# Fitting a nanobody to a DUF2812 protein

The target is a DUF2812 domain-containing protein from the Bacillaceae, and the sequence here may be just one domain of it.

Target sequence: MKKQKDKRYISSGGLAFSEGKDMKKLSKLAKKGWILQSFAPLGYTLRKSNPRHLIYSLDYQDVPKAEMEGYYAIFRAGGWKPVCSAGGMHIFSAVPGMRPIYTGRSTIV

Starting nanobody: DVQLVESGGGLVQPGGSLRLSCAASESIASINAMAWYRQGPGEQRELVAVILINGGTDYADSVKGRFTISRDNAKNMVYLLMSNLRPEDTAVYYCNRNFKKPWGQGTQVTVSS

The site centers on a helical stretch of the target from Glu67 to Gly78, where Tyr71, Ala73, Ile74 and Ala77 offer a largely nonpolar surface beside the charged Arg76. Nearby are Gln61, on a strand, and loops carrying Pro64 and Ile101 to Thr103. Numbering is sequential along each chain, with no antibody scheme applied.

At the start, the nanobody's Ala33 (CDR1), Val50 (CDR2) and Phe99 (CDR3) meet at the target's Ile74. Its Leu52 and Asp58 rest on Ala77, Asp58 forms a salt bridge with Arg76, and framework Leu47 lies against Gly70.

Every structure and change in binding described here comes from computation, not experiment. Each design makes substitutions in the nanobody and is compared with the working design, the best so far.

Design 1. With leucine in place of Asn32 in CDR1 and glutamine in place of Lys100 in CDR3, the nanobody is predicted to bind better. Asn32 had no stable contact, whereas leucine packs against the target's Ile74. Lys100 only grazed Gln61, glutamine finds no steady partner, and Leu47 leaves Gly70. The new hydrophobic contact is a plausible source of the gain, though the substitutions are not tested separately. Both enter the working design.

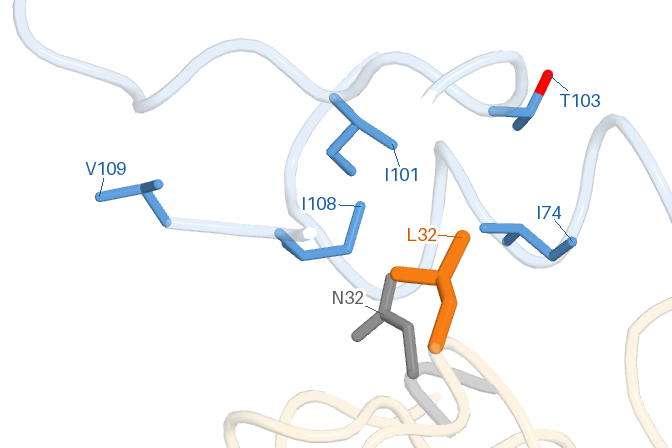
Leucine (new side chain, orange) in place of Asn32 (old, gray), with target residues including Ile74, Ile101 and Thr103 in blue. The close-ups each come from a single predicted structure, whose polar contacts are dashed; only those that persist from model to model count as bonds in the text.

Design 2. Phenylalanine in place of Ile53 in CDR2 ranks lower. Neither side chain keeps a steady contact with the target, so the interface offers no explanation. Ile53 stays.

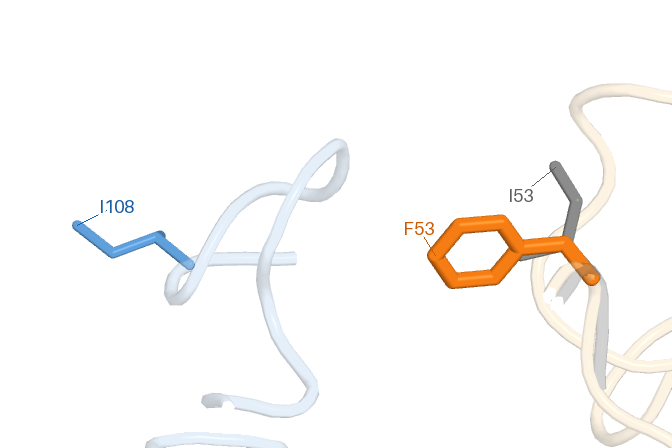
Phenylalanine in place of Ile53, with the target's Ile108.

Design 3. Tyrosine in place of both Leu52 and Phe99 is predicted to bind far worse. Leu52 lay on the target's Ile74 and Ala77, and Phe99 on Gln61, Tyr71 and Ile74, but the variant has no reliable placement on the target. A large ring at 52 may crowd the helix, or the added hydroxyl at 99 may be hard to accommodate. Neither is kept.

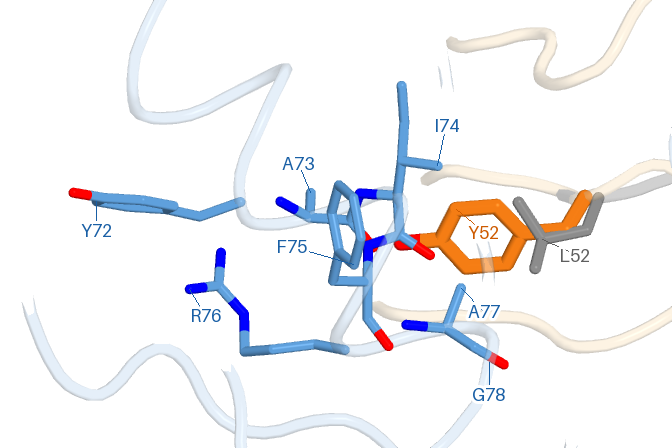
Tyrosine in place of Leu52, laid onto the earlier pose beside target residues Tyr72 to Gly78.

Design 4. Isoleucine in place of both Leu52 and Phe99 ranks higher. Ile52 keeps leucine's contacts with the target's Ile74 and Ala77, while Ile99 gives up the ring's packing and just brushes Gln61 and Glu67. Elsewhere, Leu32 now reaches the target's Ile101 and Thr103, and Leu47 returns to Gly70. Losing the ring may let the whole nanobody settle more snugly, though either substitution could be responsible. Both are carried forward.

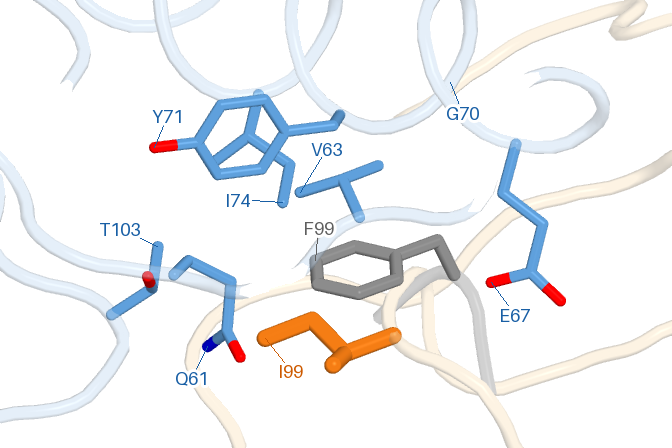
Isoleucine in place of Phe99, with the target's Gln61, Glu67, Tyr71 and Ile74.

Design 5. Asparagine in place of Thr57, with tyrosine in place of Asp58, ranks far lower. Thr57 made only light contact with the target's Ala77, but Asp58 packed on Arg76 and Ala77 and paired with the arginine's charge. Tyrosine cannot form that salt bridge, which may contribute. With no dependable pose to inspect, the cause stays open, and the working design stands.

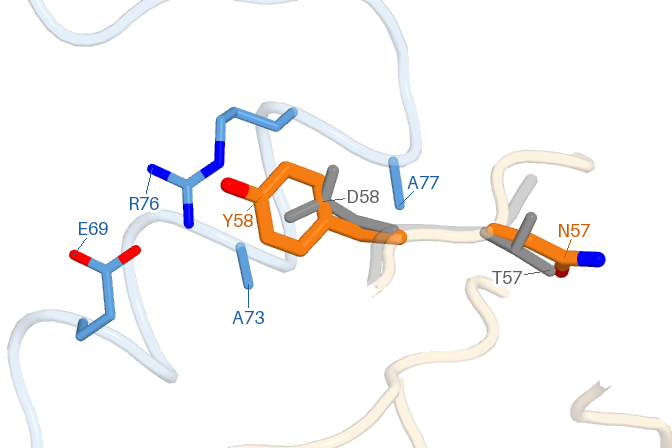
Tyrosine in place of Asp58 and asparagine in place of Thr57, overlaid on the earlier pose near the target's Ala73, Arg76 and Ala77.

Design 6. Valine in place of Leu32 is predicted to bind worse. Leucine packed against the target's Ile74, Ile101 and Thr103, while valine only skims Ile74, Ile101 and Tyr102. Both are hydrophobic, so the likely issue is reach: one carbon shorter, valine spans the gap between helix and loop poorly. Leu32 remains.

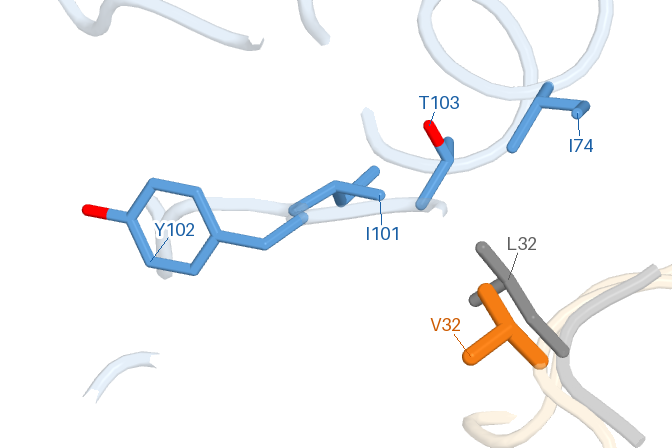
Valine in place of Leu32, with the target's Ile74, Ile101, Tyr102 and Thr103.

Design 7. Threonine in place of Ile52 and phenylalanine in place of Asn98 together rank lower. The smaller, more polar Thr52 holds the target's Ala77 but loses Ile74. Asn98 scarcely reached Ile74, whereas Phe98 presses on Gln61, Tyr71, Ile74 and Thr103. Meanwhile Leu47 comes off Gly70, and Asp58 stops packing on Arg76. The ring's new contacts apparently do not offset these losses, and both substitutions are dropped.

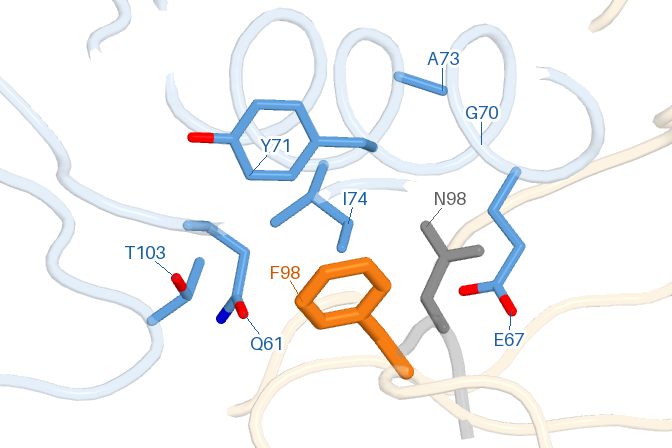
Phenylalanine in place of Asn98, with the target's Gln61, Tyr71, Ile74 and Thr103.

Design 8. Given glycine in place of Val50 and tyrosine in place of Ile99, the nanobody is predicted to bind far worse. Val50 covered the target's Ala73, and Ile99 sat lightly by Gln61 and Glu67. No convincing complex emerges for the variant. Glycine may leave a hollow over the helix, and tyrosine at 99 was also part of design 3, so both are suspects. Neither is retained.

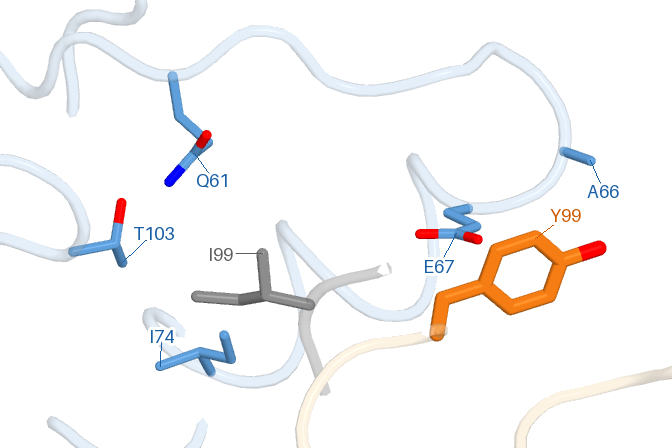
Tyrosine in place of Ile99, set on the earlier pose near the target's Gln61, Glu67 and Ile74.

Design 9. Glycine in place of Ile52, plus arginine in place of Ile99, ranks far lower. Arg99 improves on isoleucine's faint contacts, packing and hydrogen bonding with the target's Gln61 and forming a salt bridge with Glu67. But Gly52 loses Ile74, merely grazing Ala77 and Gly78, and the nanobody shifts. Val50 picks up Ile74 and Ala77, Leu32 trades Ile74 and Thr103 for Gly78, and Asp58 no longer packs on Arg76. The new polar bonds seem not to repay the disturbed packing, so both isoleucines stay.

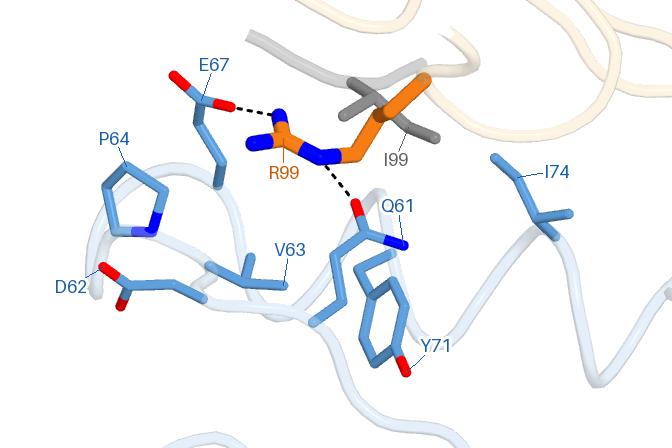
Arginine in place of Ile99, with target residues including Gln61 and Glu67.

Design 10. The pairing of tyrosine in place of Leu32 and serine in place of Gly56 is predicted to bind far worse, and its position on the target is uncertain. Leu32 fitted among the target's Ile74, Ile101 and Thr103, where a ring may be too bulky. Gly56 just touched Ala77, and adding a side chain could also strain CDR2. The working design is unchanged.

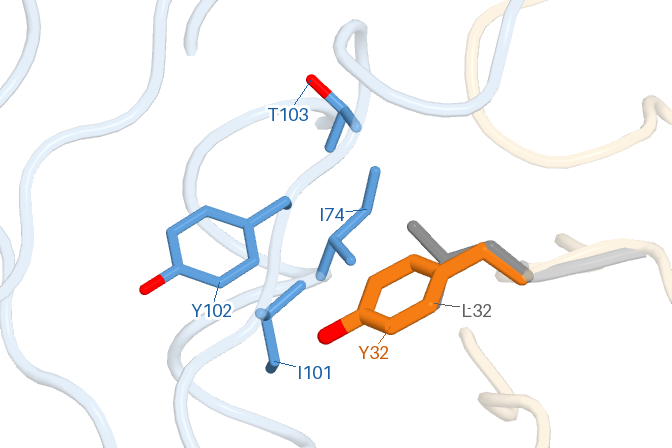
Tyrosine in place of Leu32, laid onto the earlier pose with the target's Ile74, Ile101 and Thr103.

Design 11. Aspartate in place of both Gly56 and Asn98 ranks far lower, with no trustworthy pose. The original residues lay at the edge of contact with the target's Ala77 and Ile74, respectively. Moving a charge out of water and against nonpolar side chains is costly, which could apply at either position. Both are discarded.

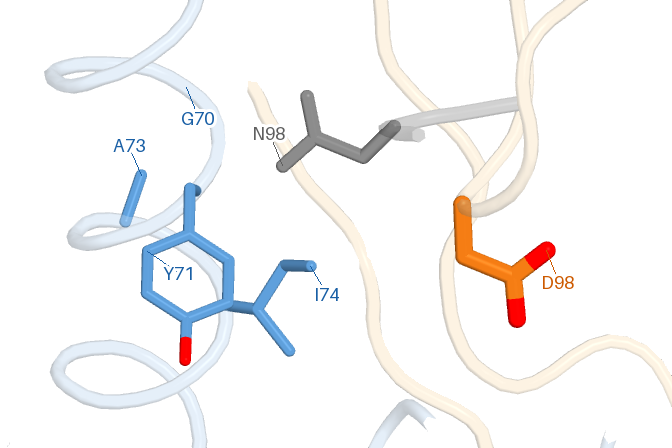
Aspartate in place of Asn98, overlaid on the earlier pose near the target's Gly70, Tyr71, Ala73 and Ile74.

Design 12. Predicted binding is far worse with phenylalanine in place of Leu32 and glycine in place of Asp58. The nanobody adopts a different pose. Phe32 abandons leucine's partners for the target's Ser57, Asp59, Phe75, Trp80 and Phe92, while Gly58 loses the Arg76 salt bridge and only brushes Ile74. Adding bulk at one anchor while removing another may undo the original fit. Leu32 and Asp58 stay.

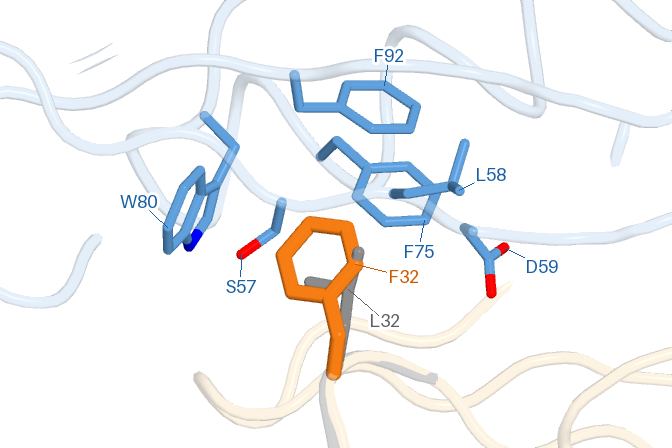
Phenylalanine in place of Leu32, with the old binder laid onto the new pose by the target's Phe75, Trp80 and Phe92.

Design 13. Aspartate in place of Val50 and methionine in place of Asn98 rank far lower, and the complex cannot be placed with confidence. Val50 sat on the target's Ala73, a poor partner for a carboxylate. That looks a likelier problem than methionine replacing Asn98's marginal contact with Ile74, but the pair cannot settle it. Neither goes forward.

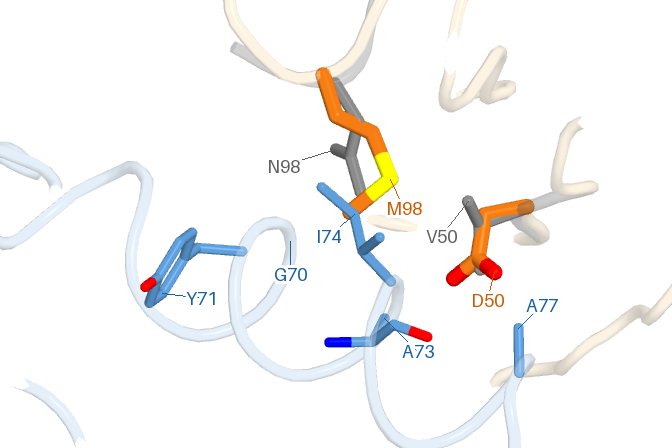
Methionine in place of Asn98 and aspartate in place of Val50, set on the earlier pose by the target's Ala73, Ile74 and Ala77.

Design 14. With glutamate in place of Ala33 and tyrosine in place of Asp58, the design is predicted to bind worse. Glu33 still packs on the target's Ile74 but brings a charge to it. Tyr58 keeps Arg76 and Ala77 and adds Ala73, at the cost of the salt bridge, and Leu47 loses Gly70. A pose survives here, so Tyr58 does not always abolish one, despite design 5. Both substitutions are set aside.

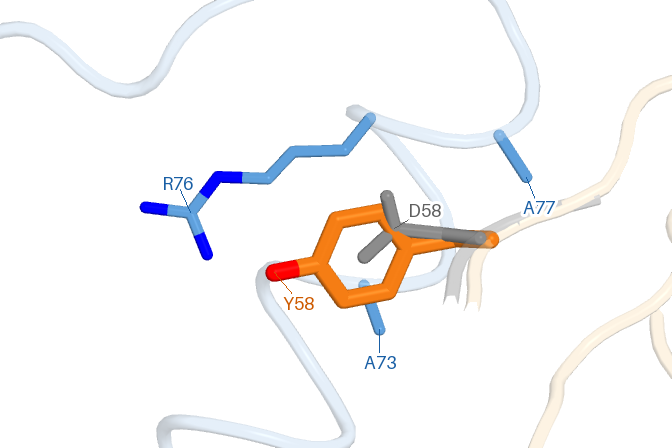
Tyrosine in place of Asp58, with the target's Ala73, Arg76 and Ala77.

Design 15. Tyrosine in place of Leu32, combined with glutamate in place of Ala33, ranks far lower and yields no reliable pose. Both original residues packed on the target's Ile74, with Leu32 also reaching Ile101 and Thr103. Since Glu33 allowed a pose in design 14, and every ring at 32 has accompanied a large drop, suspicion leans toward the tyrosine. The working design holds.

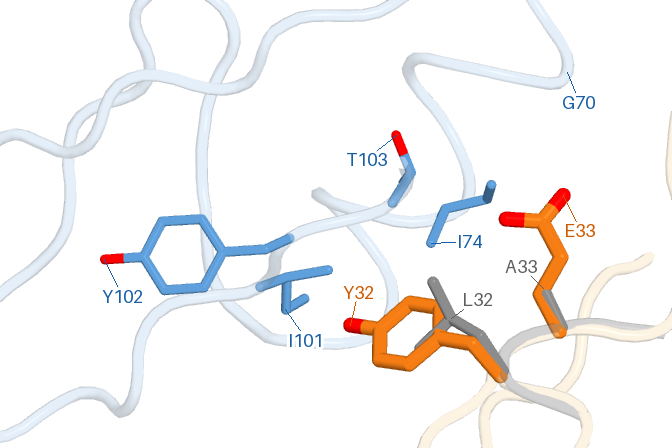
Tyrosine in place of Leu32 and glutamate in place of Ala33, laid onto the earlier pose near the target's Ile74, Ile101 and Thr103.

Design 16. Phenylalanine in place of Ala33, along with alanine in place of Gly56, is predicted to bind far worse, with no well-defined complex. Ala33's methyl group already touched the target's Ile74, suggesting little room for a ring. Gly56, beside Ala77, may matter too, since every design replacing it has lost its pose. Neither change is adopted.

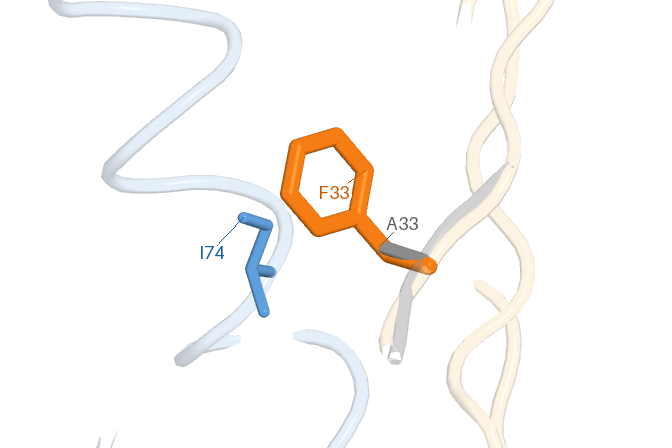
Phenylalanine in place of Ala33, overlaid on the earlier pose with the target's Ile74.

Design 17. Leucine in place of Asn98 ranks higher. Where asparagine barely reached the target's Ile74, leucine packs against it. Val50 also gains Ile74, and the backbone of Ile99 forms a hydrogen bond with Glu67. This substitution stands alone, so it earns the credit, probably by matching a nonpolar surface with a side chain of similar size to asparagine. The lower-ranking phenylalanine, aspartate and methionine here each came with a second change. Leu98 joins the working design.

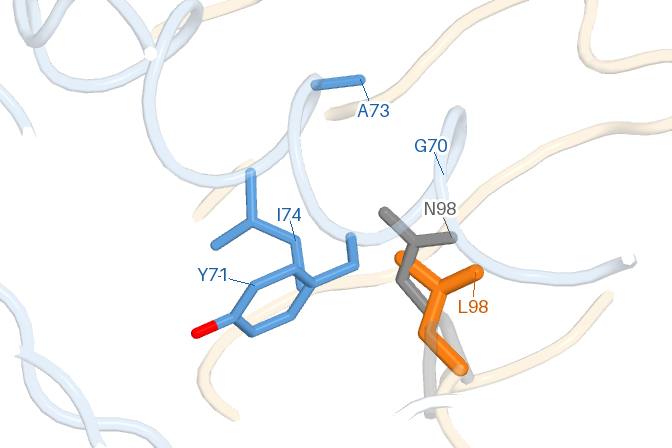
Leucine in place of Asn98, with the target's Gly70, Tyr71, Ala73 and Ile74.

Design 17 is the best overall, with a confidently modelled interface, and is predicted to bind far better than the starting nanobody. It carries Leu32, Ile52, Leu98, Ile99 and Gln100.

Final nanobody: DVQLVESGGGLVQPGGSLRLSCAASESIASILAMAWYRQGPGEQRELVAVIIINGGTDYADSVKGRFTISRDNAKNMVYLLMSNLRPEDTAVYYCNRLIQKPWGQGTQVTVSS

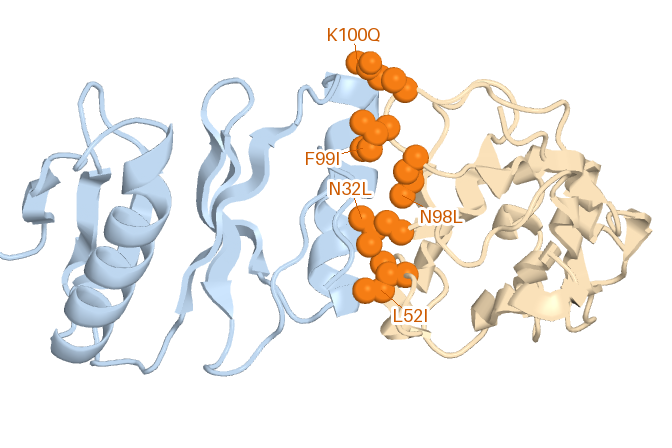
The final complex, with the target in pale blue, the nanobody in pale orange and the side chains that differ from the start as orange spheres.

For this target, the predictions favor surrounding Ile74 with small and medium aliphatic side chains, supplied by the nanobody's Leu32, Ala33, Val50, Ile52 and Leu98. The clearest evidence is for leucine at 98 and at 32, where it also reaches the target's Ile101 and Thr103. Val50 and Ile52 extend the cover to Ala73 and Ala77, and Leu47 rests on Glu69 and Gly70.

At one edge, the nanobody's Ile99 packs on the target's Gln61 and Tyr71, Gln100 packs on Pro64, and both hydrogen bond to Glu67 through backbone atoms. At the other, Asp58 is worth keeping beside Arg76, although the final model shows packing there without the earlier salt bridge.

The predictions disfavor shortening Leu32 or putting phenylalanine at 53. More tentatively, because these changes came in pairs, they discourage aromatic rings at 32, 33, 52 and 99, acidic side chains facing the helix's nonpolar surface, shrinking 50 or 52, and replacing Gly56. They favor a close, well-sized fit around Ile74 over extra contacts that disturb it.